The target was dynein light chain from Aphanomyces.

Target sequence: MTTRENNKQLETDMDEHGDMKSDVLNQAAVAMEQFSEEKEISKHLKTWLEEKYGPTWHCIVGSEYKTSFTYESKNFIKFNVGKKCITLFRHS

Starting nanobody (VHH) sequence, numbered sequentially along the chain: QVQLQESGGGLVQPGGSLRLSCAASGFTSKRSLMSWVRQAPGEGREWVSSILWKYGTTYYADSVKGRFTIARDNVKNTLYLLMDSLKSDDTAVYYCARYELFPPTIDSWGQGTQVTVSS

All structures and binding effects described here came from a model's predictions of each variant's interface, and none was measured.

The first mutant was T57Y/Y59I, in the binder's CDR2. T57 had rested against target Q9, while Y59 had packed on target Q9, L10 and L25 and hydrogen-bonded to the backbone of N80. The pair was predicted to be strongly deleterious. Y57 reached target V81 and G82, but I59 kept only L10, and binder W47 lost its backbone hydrogen bond with target E16. Isoleucine lacks tyrosine's reach and hydroxyl, which probably contributed, although neither change was tested alone.

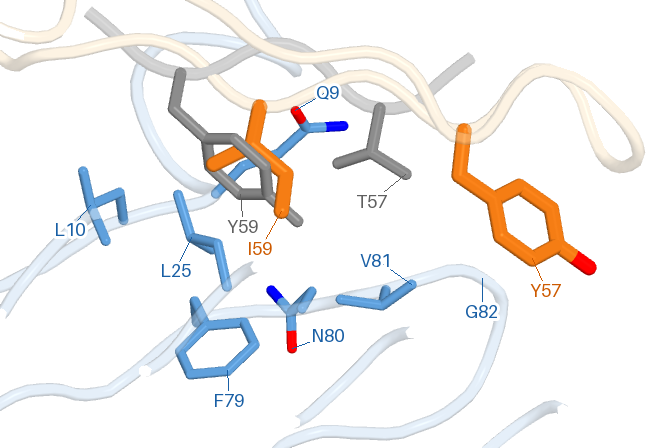
T57Y/Y59I near target Q9, L10, L25, N80, V81 and G82, with old side chains in gray, new ones in orange and target residues in blue. In every panel, a dashed line is a polar contact in that particular model; the text follows the consensus of the predictions, so the two can differ.

L33Y/G56Y replaced a CDR1 leucine lying against target S22, L25 and N26, and a CDR2 glycine with no stable target contact. This mutant was predicted to be deleterious. Y33 kept target L25 and N26 but lost S22, Y56 found no partner, and the bond between binder W47 and target E16 disappeared. The larger ring may have fitted the target helix less well, though losing glycine's flexibility could also have mattered.

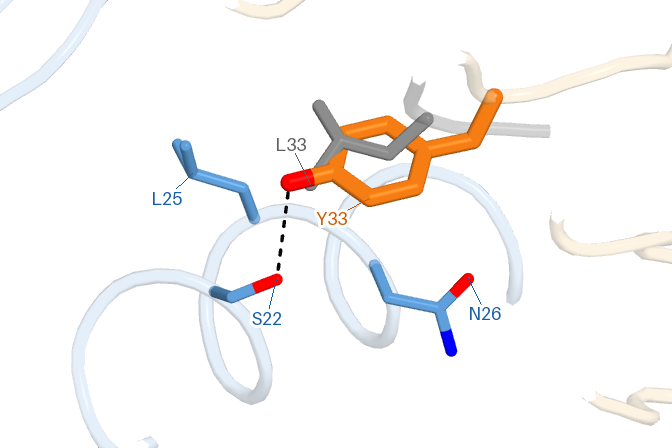
L33Y beside target S22, L25 and N26.

In CDR3, Y99S removed a tyrosine that had packed on target S22 and N26 and hydrogen-bonded to S22. The predicted effect was deleterious. Serine retained only the contact with N26, suggesting that a hydroxyl on so short a side chain could not stand in for one at the end of a ring.

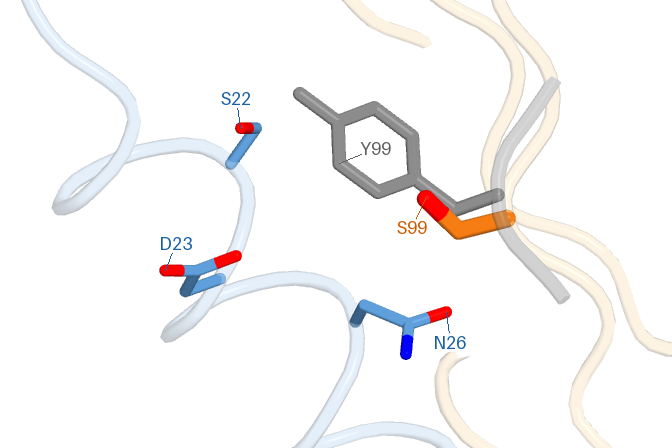
Y99S with target S22, D23 and N26.

Y99N exchanged the same tyrosine, with its hold on target S22 and N26, for an amide. It too was predicted to be deleterious. Asparagine touched N26 and lost S22, so the ability to form hydrogen bonds again seemed insufficient without tyrosine's length and packing surface.

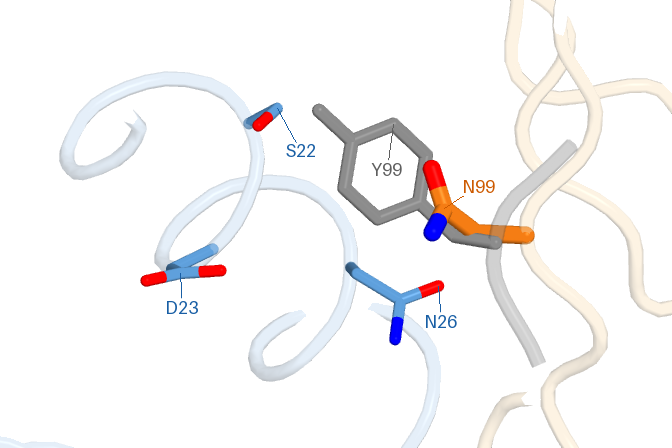
Y99N alongside target S22, D23 and N26.

T57I/E100L put hydrophobic side chains in place of the threonine against target Q9 and a CDR3 glutamate that grazed target N26. The model predicted a deleterious effect. I57 packed on target V81 instead of Q9, L100 made no stable contact, and binder Y55 lost target M32. Hydrophobic contact with V81 apparently did not make up for what the pair gave away.

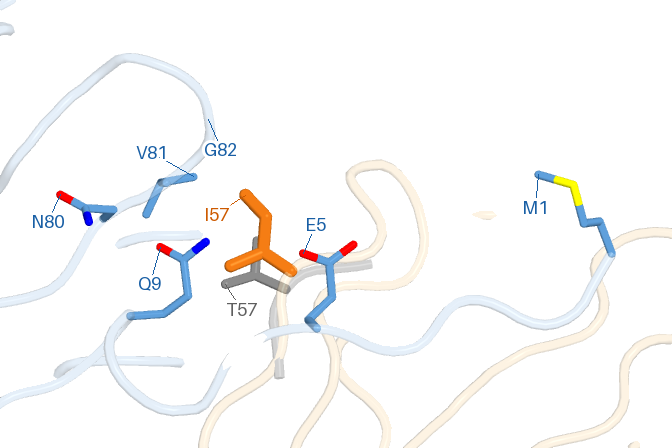
T57I near target Q9, N80, V81 and G82.

S50I/Y99V altered a CDR2 serine that lightly touched target L25, along with the tyrosine on target S22 and N26. Together the changes were predicted to be strongly deleterious. The binder could not be placed reliably, leaving no contacts to interpret. Losing Y99 had been costly alone, but the share due to I50 was unknown.

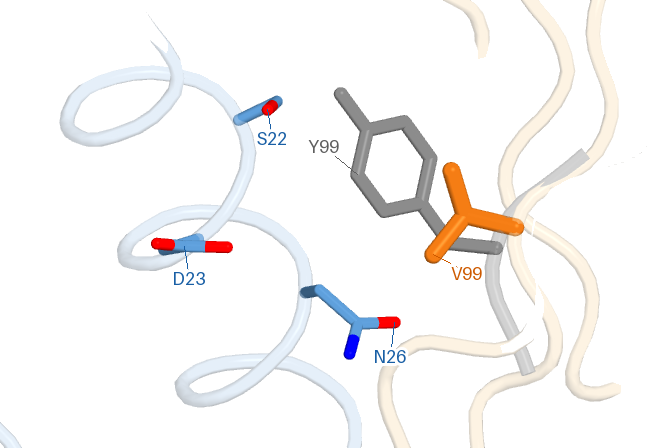
Y99V with target S22, D23 and N26.

Y59E introduced an acid where tyrosine had contacted target Q9, L10, L25 and the N80 backbone. This single change was predicted to be highly deleterious, and no dependable binding arrangement emerged. A likely reason was that a carboxylate, which is costly to strip of water, suited the target's leucines poorly and could not replace the ring's packing.

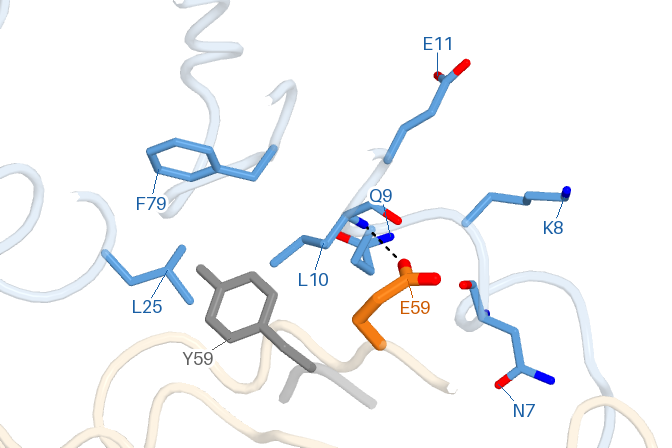
Y59E among target Q9, L10, E11, L25 and F79.

L52W/K54R enlarged two CDR2 residues: the leucine on target V81 and the lysine in a salt bridge with target E33. The combination was predicted to be deleterious. W52 kept V81 and added target A28 and A29, but R54 made no lasting contact despite retaining the charge. Binder W47 also lost its bond to target E16, and binder Y99 its packing on target S22. Accommodating the extra bulk may have disturbed the wider interface.

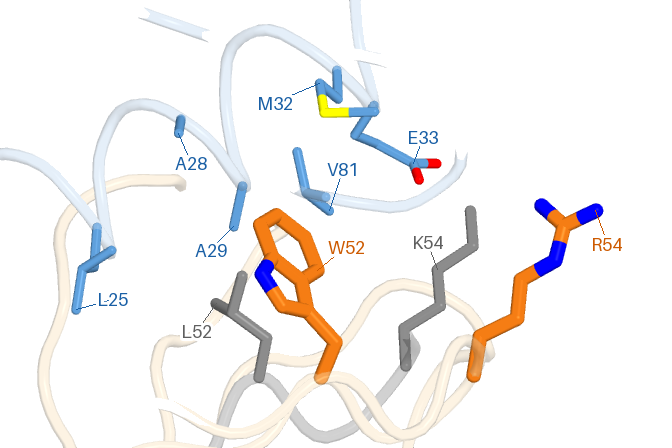
L52W/K54R near target A28, A29, E33 and V81.

In L52I/Y99R, the leucine on target V81 became its branched isomer, and the tyrosine on target S22 and N26 became arginine. The prediction was strongly deleterious, with the binder's placement too uncertain to assign contacts. Earlier results at position 99 made the flexible, charged arginine the likelier cause, without proving it.

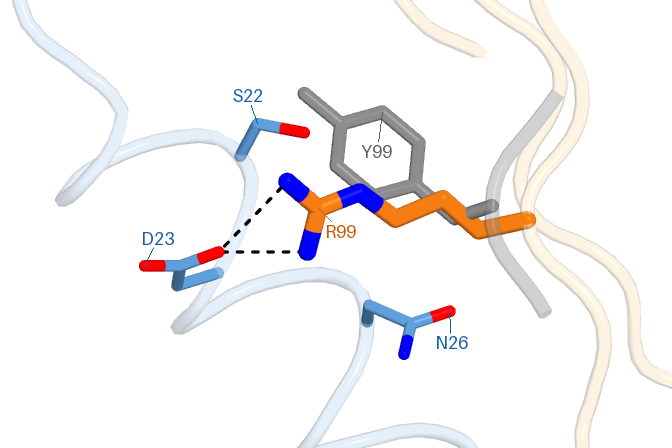
Y99R beside target S22, D23 and N26.

L52I/T57D changed the CDR2 residues that had touched target V81 and Q9, respectively. It was predicted to be beneficial and replaced the starting design as the parent sequence. I52 stayed on V81, while D57 packed on V81 and hydrogen-bonded to target Q9 and the G82 backbone. A short carboxylate is well suited to accepting bonds from side-chain and backbone amides, which plausibly helped, though the contribution of I52 was not separated.

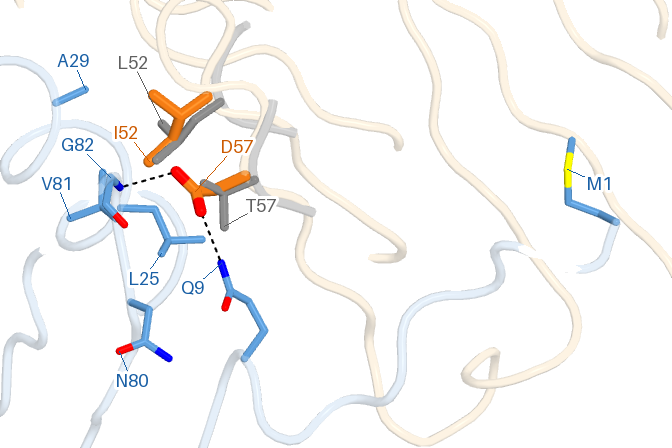
L52I/T57D with target Q9, A29, V81 and G82.

On this new parent sequence, I106Y changed a CDR3 residue that had no consistent target contact. It was predicted to be deleterious. The binder shifted, Y106 only brushed target E33, and binder S32 and L101 lost their respective contacts with target N26 and V30. In this setting the ring seemed to gain too little to offset those losses.

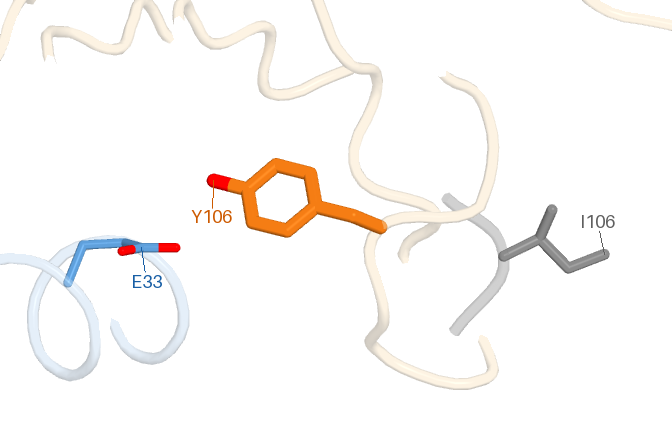
I106Y near target E33, with the old binder overlaid on the new pose.

Y99D/P104I replaced the tyrosine, which in this parent sequence hydrogen-bonded to target D23 and packed on N26, and a CDR3 proline skimming target N26, Q27 and V30. A deleterious effect was predicted. D99 scarcely reached N26, I104 had no stable contact, and binder S32 lost its bond to N26. An acid near target D23 may have been unfavorable, as may the loss of the aromatic ring or of proline's rigidity.

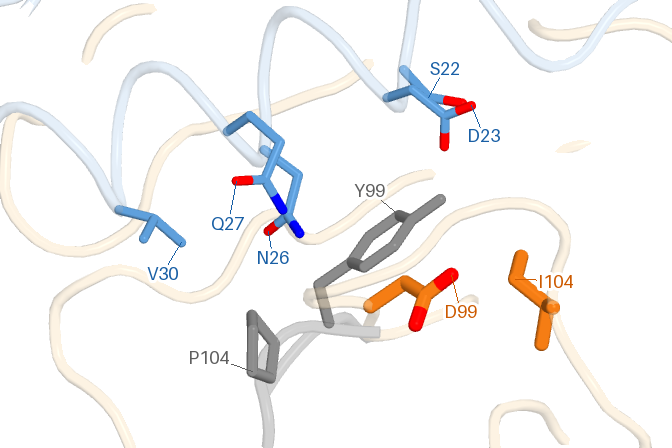
Y99D/P104I along target S22, D23, N26, Q27 and V30.

S32D changed the CDR1 serine that hydrogen-bonded to target N26. This was predicted to be deleterious. Aspartate held no contact with the target, perhaps because the site favored a small, neutral group able to donate a hydrogen bond.

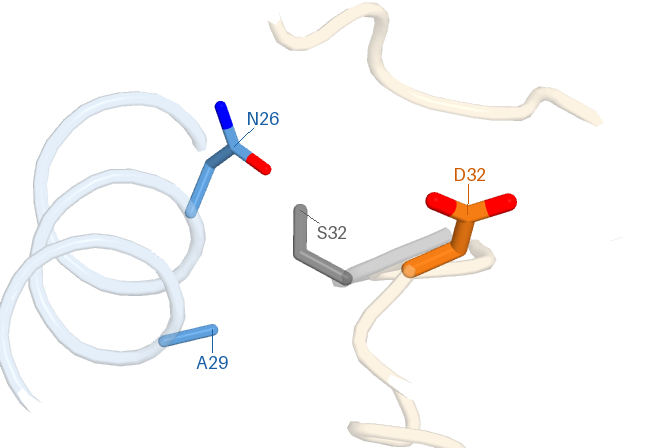
S32D beside target N26 and A29.

Y59F/P104L took the hydroxyl from the tyrosine contacting target Q9, L10, L25, F79 and the N80 backbone, and replaced the proline near target N26, Q27 and V30. The mutant was predicted to be deleterious. F59 preserved the packing but lost the N80 bond, and L104 did not engage the target. Binder D62 gained a backbone hydrogen bond to target E16, while binder S32 lost target N26. This was consistent with a useful role for the Y59 hydroxyl, though P104L could have shared the blame.

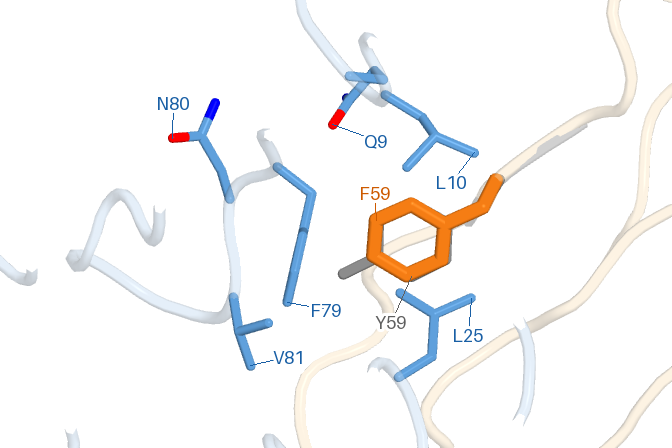
Y59F among target Q9, L10, L25, F79 and N80.

D57S shortened the residue that packed on target V81 and bonded to target Q9 and G82. The change was predicted to be deleterious. Serine made only glancing contacts with these residues and target N80. Because I52 remained, this isolated the value of aspartate over serine, probably its reach and stronger acceptance of hydrogen bonds.

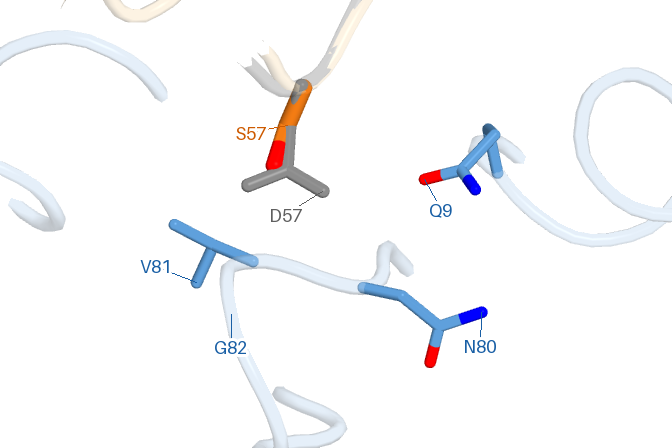
D57S with target Q9, N80, V81 and G82.

S32D/Y99F removed the hydroxyls of the serine bonded to target N26 and the tyrosine bonded to target D23. The predicted outcome was deleterious. D32 lost its contact, F99 packed on N26 without the D23 bond, and binder framework residue T69 picked up target R4. Since S32D had been unfavorable alone, the cost of Y99F remained unresolved.

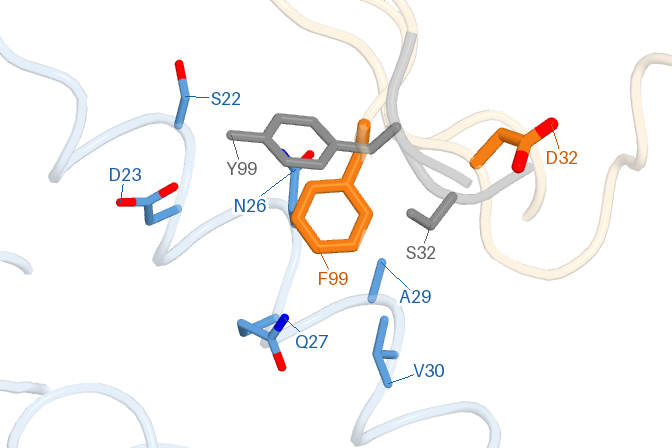
S32D/Y99F near target S22, D23, N26 and A29.

F102G removed a CDR3 ring that only grazed target Q34. Predicted to be beneficial, it joined L52I/T57D in the parent sequence. Glycine made no stable target contact, so contacts did not explain the gain. Shedding a little-used ring or freeing the loop's backbone may have helped.

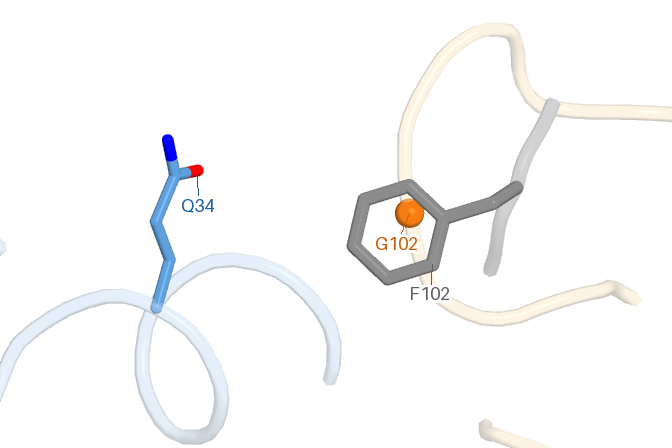
F102G beside target Q34.

P103G/I106Y changed two CDR3 residues, neither of which had steadily touched the target. The pair was predicted to be beneficial and was kept. The binder shifted, with Y106 packing on and hydrogen-bonding to target S22 and G103 lightly touching target N26. Binder R31 gained a salt bridge to target E33, and binder K65 and Y99 gained hydrogen bonds to the target's L10 backbone and D23, respectively. Binder L33 lost target N26, and binder Y55 lost target G82. I106Y had been unfavorable with F102 and P103 present, so the adjacent glycines may have let the loop position the tyrosine differently, although P103G was never tested alone.

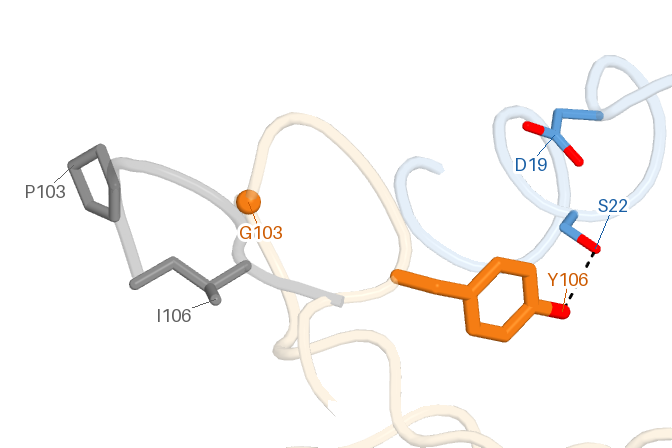
P103G/I106Y near target D19 and S22, with the old binder overlaid on the new pose.

The best design overall carried L52I/T57D/F102G/P103G/I106Y. Relative to the start, these changes were predicted to be strongly beneficial, and the interface was modelled with confidence.

Final sequence: QVQLQESGGGLVQPGGSLRLSCAASGFTSKRSLMSWVRQAPGEGREWVSSIIWKYGDTYYADSVKGRFTIARDNVKNTLYLLMDSLKSDDTAVYYCARYELGGPTYDSWGQGTQVTVSS

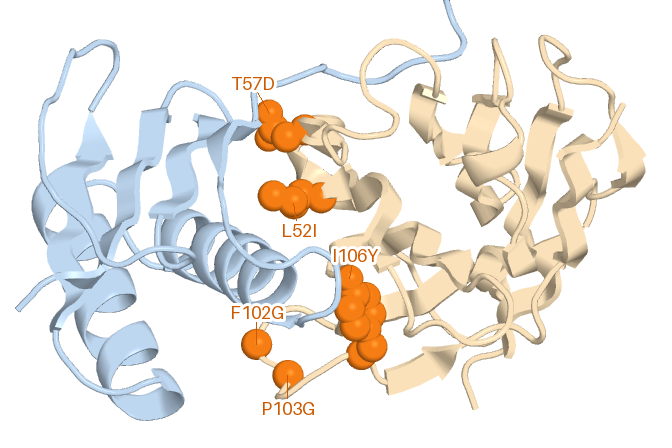
The whole final complex, with the target in pale blue, the binder in pale orange and side chains that differ from the start as orange spheres.

The predictions favored a CDR2 that combined hydrophobic packing with hydrogen bonds to the target's backbone. Binder position 59 called for tyrosine, covering target L10, L25 and F79 while bonding to N80, and position 57 did best with aspartate against target V81 and G82. Binder I52 and Y55 covered the hydrophobic patch of target A29, M32 and V81. In the framework, binder W47 packed on target L10 and K21 and paired with the E16 backbone, and binder R72 formed a salt bridge with target E5, though neither was varied.

Along the target helix bearing S22, D23 and N26, the predictions favored tyrosine at binder position 99, with glycines at 102 and 103 accompanying tyrosine at 106. In that arrangement the CDR3 backbone hydrogen-bonded to target N26, while binder L33 and L101 supplied aliphatic packing and binder R31 paired with target E33. The predictions argued against replacing binder Y59 or Y99, placing an acid at 32, shortening D57 to serine, or adding Y106 to the original CDR3. Mutants with large aromatics at binder positions 33, 52, 56 or 57 were also disfavored, although each was tested only as part of a pair.